Designing a nanobody against an Entamoeba RNA polymerase protein

The target was the RNA polymerase Rpb3/Rpb11 dimerization domain containing protein from Entamoeba.

Target sequence: MSNGISYTIEGEDHTFANPLRHVIANLPDTDLCGYSIPHPSDTKVVFRIQTQKSSKKTPFDVMEDGCKELIRQMDELNELYEAAF

Starting nanobody, numbered sequentially along the chain: EVQLVESGGGLVQPGGSLTLSCAASGFTISDRILAWYRQAPGKKRELVAGILSPRITAYMDSVKGRFTISRDNAKNSVYLQMNSLRAEDTAVYYCAAREYGGYYYSFYWGQGTLVTVSS

A model of the two together, with the target as the first chain:
Amino acid sequence: MSNGISYTIEGEDHTFANPLRHVIANLPDTDLCGYSIPHPSDTKVVFRIQTQKSSKKTPFDVMEDGCKELIRQMDELNELYEAAF
Amino acid sequence: EVQLVESGGGLVQPGGSLTLSCAASGFTISDRILAWYRQAPGKKRELVAGILSPRITAYMDSVKGRFTISRDNAKNSVYLQMNSLRAEDTAVYYCAAREYGGYYYSFYWGQGTLVTVSS
Repeated sequence: MSNGISYTIEGEDHTFANPLRHVIANLPDTDLCGYSIPHPSDTKVVFRIQTQKSSKKTPFDVMEDGCKELIRQMDELNELYEAAF
Repeated sequence: EVQLVESGGGLVQPGGSLTLSCAASGFTISDRILAWYRQAPGKKRELVAGILSPRITAYMDSVKGRFTISRDNAKNSVYLQMNSLRAEDTAVYYCAAREYGGYYYSFYWGQGTLVTVSS
């Protein structure tokens, strides 16, 4: 029985995956979010995401929401940086 | 005039392989979420594989390692390579595409192509 979706993100490592995991895990629709790098010499990150049973969102939606929220946080950080300097 | 047209379905023995193709017209696939769904008799339509972006692909657990989704932007086409086929893979396979922007947007759907895995 398989309810989970695995996402492979090419060309990334812990530097991207760690903050993305944190953002996705904190979304209200996320039940579980973890990631791994199956082969340390490869630049591939594999996420496993499970949505809350009460959520109408799919794992597609949750991954998209996570990426959009990370972008929003990076834009906010960039604005703070520009205002400080 | 948006269309997604699947091809490549058919009858195959367990352990065999098939390549499904999906030709898109009326829009460009490069800035879309692309997916293959399937529906077996008496079951809900389920996601099989998707391309969320040029670097992000997704697979349901039961097909990971056996199926590969890919795309060819020059041909405006999406593919599903299916290897090590099993009887439970028998279904109508649908190509789908959706704009970014959250779950409020609907997929465009093809008409489907039947895959039958049987000895």

All structures and binding outcomes here were computed, and none was measured in an experiment.

The first mutant, L52V+P54K+Y100F+G102S, was predicted to bind far more weakly than the starting nanobody, which remained the incumbent. In CDR2, L52 had rested against the target's hydrophobic Y7, F60 and M63, while P54 had no lasting contact. In CDR3, Y100 had grazed target E64, and the G102 backbone had hydrogen-bonded to it. The shorter valine may have left the hydrophobic patch underfilled, but the mutant could not be placed reliably enough to tell.

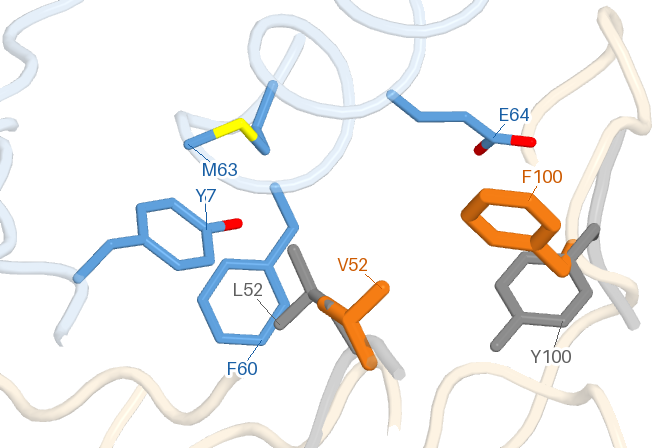
L52V and Y100F are shown with old side chains in gray, new ones in orange, and target Y7, F60, M63 and E64 in blue. Each close-up shows one of several predicted models, with close polar atoms joined by dashes; a bond that most other predictions lack is treated as absent in the text.

With L52R+R55K+T57S, all in CDR2, predicted affinity fell sharply, and no dependable complex emerged. Binder R55 and T57 had paired backbone to backbone with target strand residues E10 and T8, and R55 had also formed a salt bridge with target E12. Lysine and serine were conservative replacements, so the charge pushed into the hydrophobic site at 52 was a plausible, though unisolated, cause.

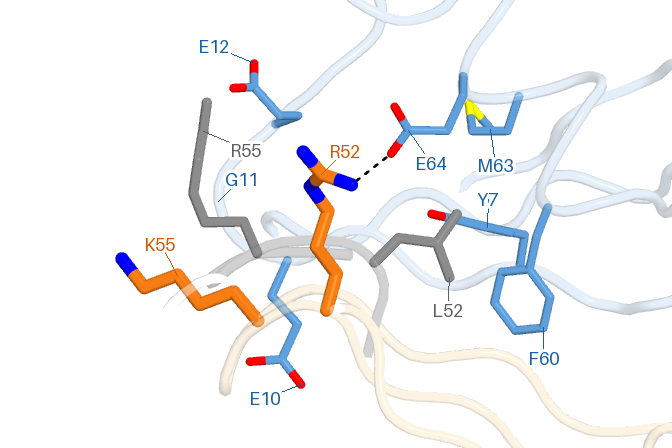
R55K and L52R appear with target Y7, E10, E12, F60 and M63.

R55W+G101S+G102T made the modelled interaction much weaker and left the binding geometry uncertain. Tryptophan could not keep the salt bridge to target E12. Both CDR3 glycines had offered backbone hydrogen bonds to target E64, and adding side chains may have distorted that turn.

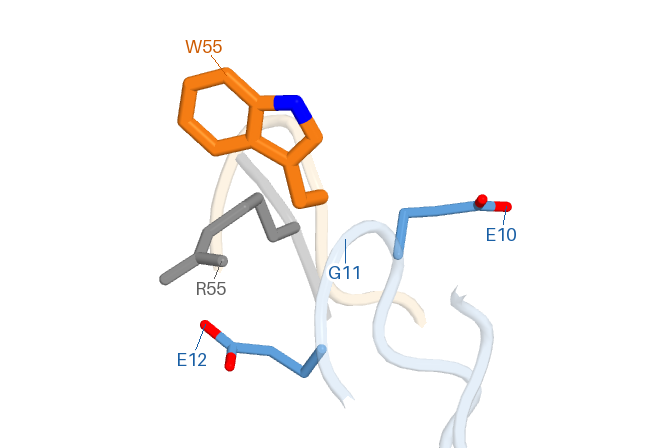
R55W is shown beside target E10, G11 and E12.

G101A alone was predicted to diminish binding. The glycine's backbone bond to target E64 disappeared, and alanine found no steady partner. Glycine adopts backbone angles that other residues tolerate poorly, so even a methyl group may have disfavored the loop's bound shape.

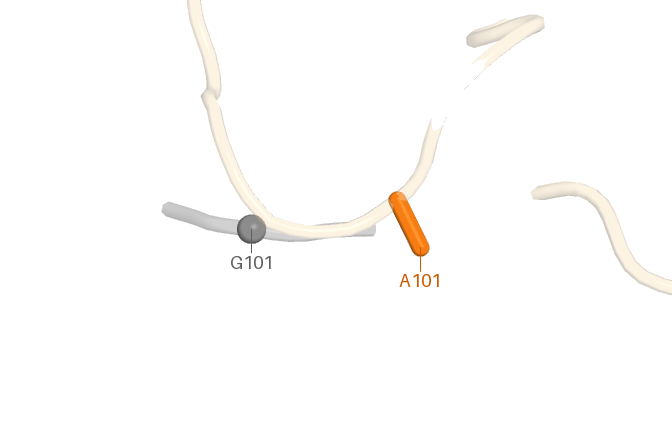
G101A is shown with the old binder overlaid on the new pose and no target residue near enough to draw.

Predicted affinity rose with L52M+Y59N+Y103R+Y105R, which became the incumbent. The flexible M52 kept leucine's contacts with target Y7, F60 and M63 and also reached E64. Binder N59 preserved a backbone bond to target S6. In CDR3, R103 gave up tyrosine's packing against target K57 and D61. Position 105, previously unengaged, now formed salt bridges with D61, E64 and D65 on the target helix, despite lying near the target's positive K57 and K68. Fuller packing and charge pairing may both have helped.

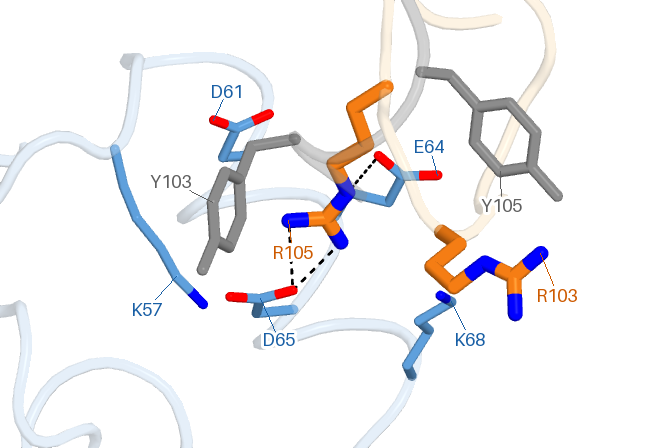
Y105R and Y103R appear with target K57, D61, E64, D65 and K68.

On this background, R55I was predicted to bind more weakly. Isoleucine kept the backbone pairing with target E10 and lay against I9 and E10, but lost the E12 salt bridge and a further hydrogen bond to E10. Binder R105 also stopped packing against target E64. The new nonpolar contact apparently did not repay those losses here.

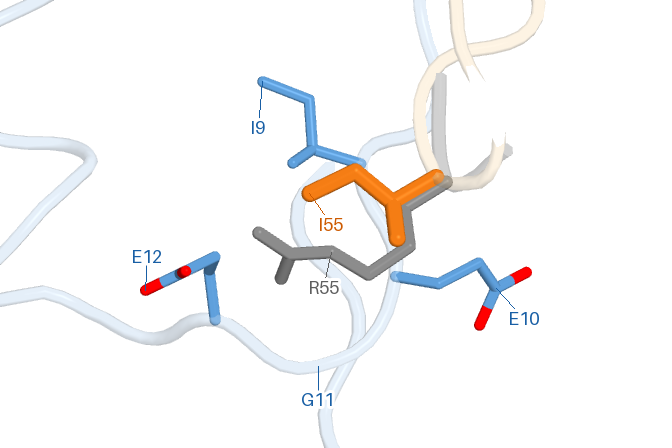
R55I is shown with target I9, E10, G11 and E12.

The modelled interaction got far weaker with T57D+N59S+R98K, for which no trustworthy pose was found. Binder T57 and N59 had bonded to the target backbone at T8 and S6, and R98 in CDR3 had formed salt bridges with target D61 and E64. Aspartate suits a strand less well than threonine and may have loosened the pairing, although its effect was not separated from the others.

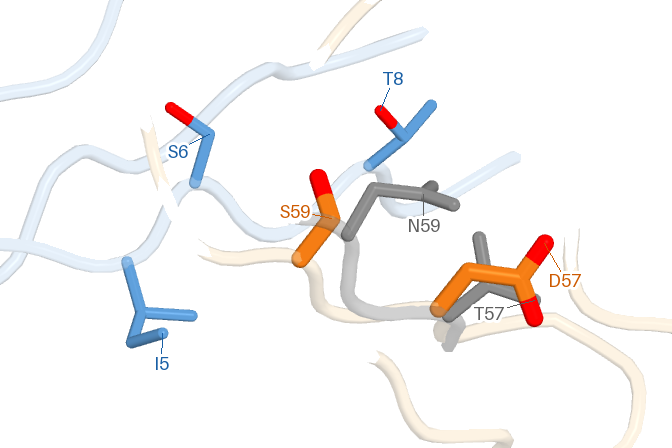
T57D and N59S appear beside target I5, S6 and T8.

R55H+A58V+R98L was predicted to diminish binding greatly. It removed two arginines that had paired with target acids and enlarged A58, a CDR2 residue lying against target Y7. Lost charge or crowding could have been responsible, but no reliable structure was available to decide.

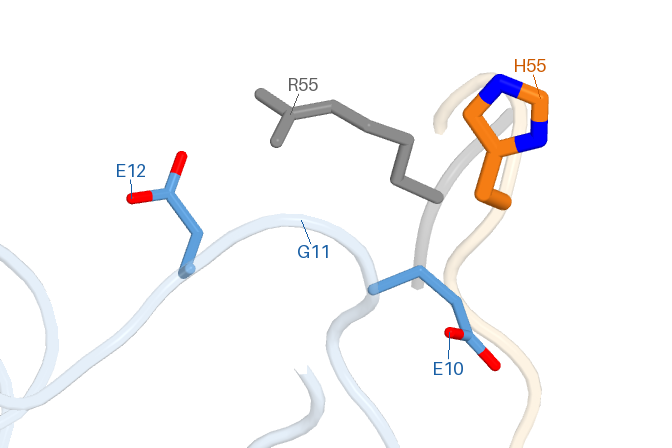
R55H, overlaid on the earlier design's pose, is shown with target E10, G11 and E12.

For M52L+N59Y+R103P+R105Y, which restored three starting residues, predicted affinity fell. L52 no longer reached target E64, and Y105 lost the salt bridges to the helix. Y59 kept its backbone bond, and P103, like the arginine before it, had no stable contact. Binder I33 in CDR1 also left target F60. Binder Y104 gained contacts with target K57, D61 and D65, seemingly too little to compensate.

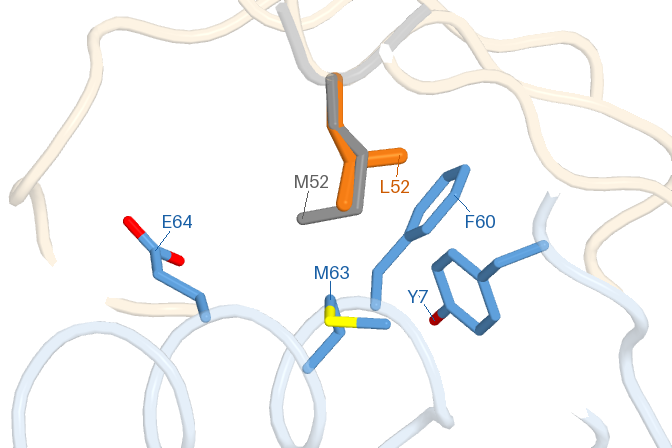
M52L is shown among target Y7, F60, M63 and E64.

M52F+N59Y+R105D gave a weaker modelled interaction than the incumbent. The rigid F52 touched target F60, M63 and E64 but missed Y7, while Y59 still bonded to target S6. D105 lost arginine's contacts, as might be expected of an acid near an acidic helix. Either loss could have mattered.

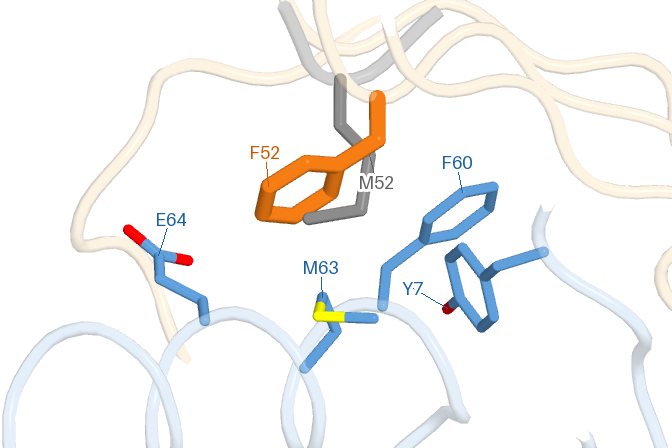
M52F appears with target Y7, F60, M63 and E64.

Predicted affinity dropped steeply with A58E+N59Y+E99R+R105D, and the new contacts could not be established. Binder E99 in CDR3 had had no regular partner. The likelier liabilities were a large, charged glutamate where A58 had met target Y7, and the reversed charge at binder position 105.

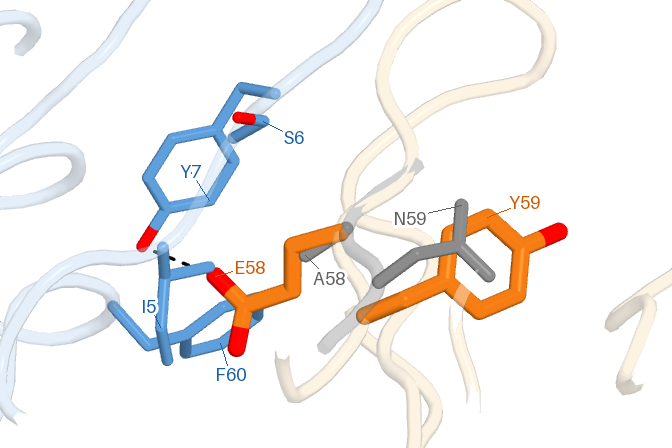
A58E and N59Y are shown with target I5, S6, Y7 and F60.

The mutant G50R+N59Q+F107L was predicted to bind much more weakly. G50 in CDR2 had just brushed target F60, and F107 in CDR3 had packed against the same ring. Arginine may have crowded this site while leucine removed an aromatic partner, though the modelled complex was too uncertain to confirm either idea.

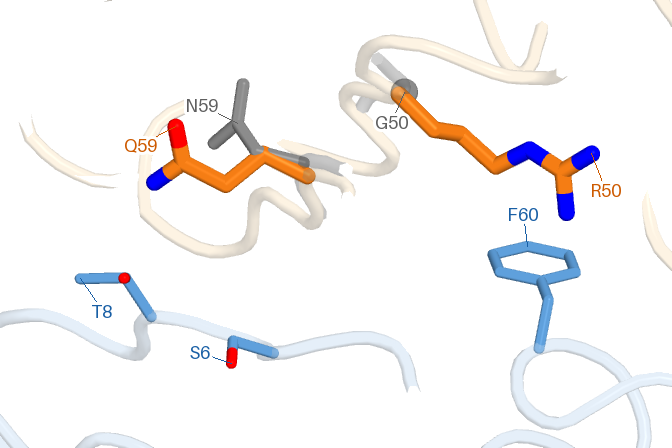
N59Q and G50R appear with target S6, T8 and F60.

R98S left predicted affinity about the same, and the incumbent stayed. Serine lost the salt bridges to target D61 and E64, and binder G101 lost its bond to E64. Binder R105 stopped packing against target D61 but also moved away from the repelling K57. Salt bridges can contribute little once the cost of shedding water is paid, which may explain the tolerance.

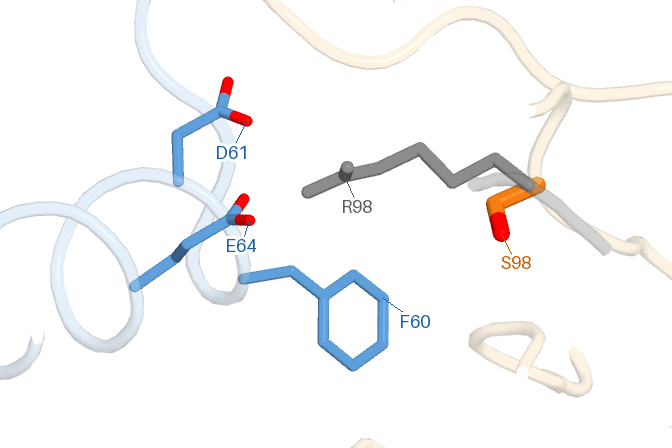
R98S is shown near target F60, D61 and E64.

With R55L+R105K+F107I, the modelled interaction became far weaker and no credible pose remained. Leucine removed the charge facing target E12, lysine offered the acidic helix fewer hydrogen-bond donors, and isoleucine replaced the ring against target F60. Their separate costs were unknown.

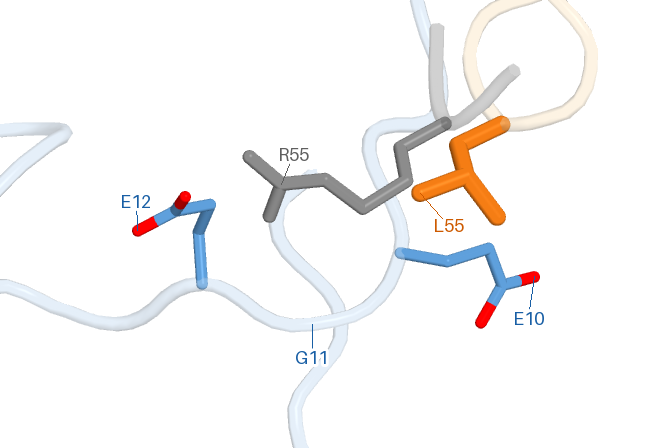
R55L appears beside target E10, G11 and E12.

R55I+Y104G+R105Y was predicted to boost binding and became the incumbent. I55 again packed against target I9 and E10 and kept its backbone pairing. In CDR3, G104 made a backbone hydrogen bond to target D61 where tyrosine had been unengaged, and Y105 traded the salt bridges for packing against target T58. Binder R103 now met target D61 and formed a salt bridge with D65, though close to the positive K57. Since R55I alone had lowered predicted affinity, the gain probably depended on the CDR3 changes, perhaps because glycine let the loop settle differently.

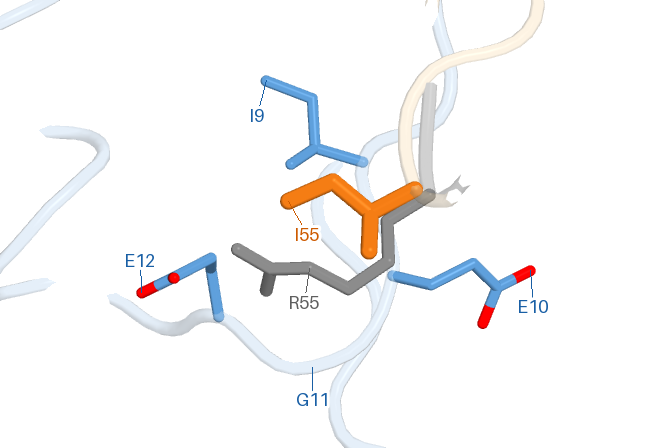
R55I is drawn with target I9, E10, G11 and E12.

Adding Y100A made the modelled interaction stronger, and this mutant took over as incumbent. The tyrosine had only skimmed target E64, alanine made no lasting contact, and binder G101 lost its bond to E64. The contacts did not explain the gain. They did suggest that G101's bond was dispensable, and that G101A had more likely suffered from altered loop shape.

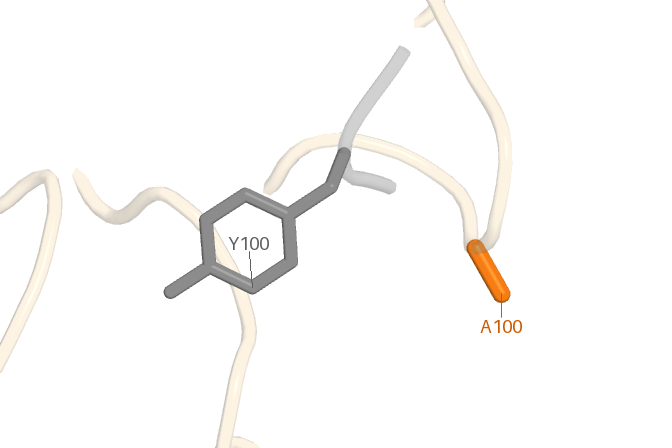
Y100A is shown with the old binder superposed on the new pose and no target residue within drawing distance.

The best design overall carried L52M+R55I+Y59N+Y100A+Y103R+Y104G. It had a confidently modelled interface and was predicted to bind far more tightly than the start.

Final sequence: EVQLVESGGGLVQPGGSLTLSCAASGFTISDRILAWYRQAPGKKRELVAGIMSPIITANMDSVKGRFTISRDNAKNSVYLQMNSLRAEDTAVYYCAAREAGGRGYSFYWGQGTLVTVSS

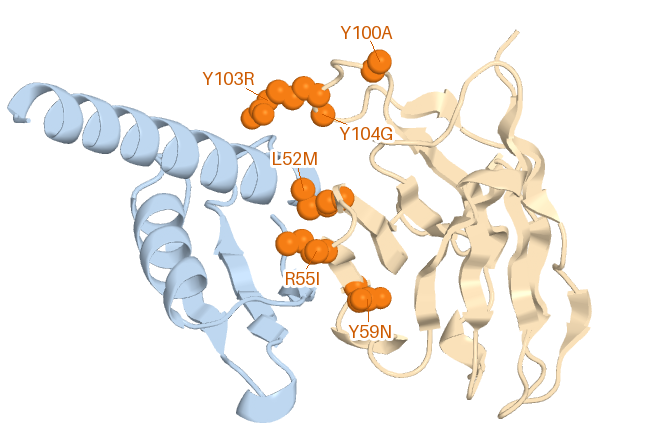
The final complex is shown with the target in pale blue, the binder in pale orange and side chains that differ from the start as orange spheres.

The predictions favored a binder that paired with the target's strand and covered the neighboring hydrophobic patch. The backbones of binder positions 55, 57 and 59 held target E10, T8 and S6, with arginine or isoleucine at 55, depending on CDR3, and asparagine or tyrosine at 59. The binder's framework D61, never varied, bonded to target G4, S6 and R48. Flexible, nonpolar M52 covered target Y7, F60 and M63, while small A58 met Y7 and binder I33, A35, L47 and F107 surrounded target F60.

At the acidic helix, the predictions favored an arginine at binder position 103 or 105, with glycine at 104 accompanying the engaged R103. They also preferred alanine over tyrosine at 100 and glycine over alanine at 101, whereas R98 could give way to serine. They disfavored mutants that put charge at 50, 52 or 58, placed aspartate at 57 or 105, or replaced G102 or F107, although each of those warnings came only from combined changes.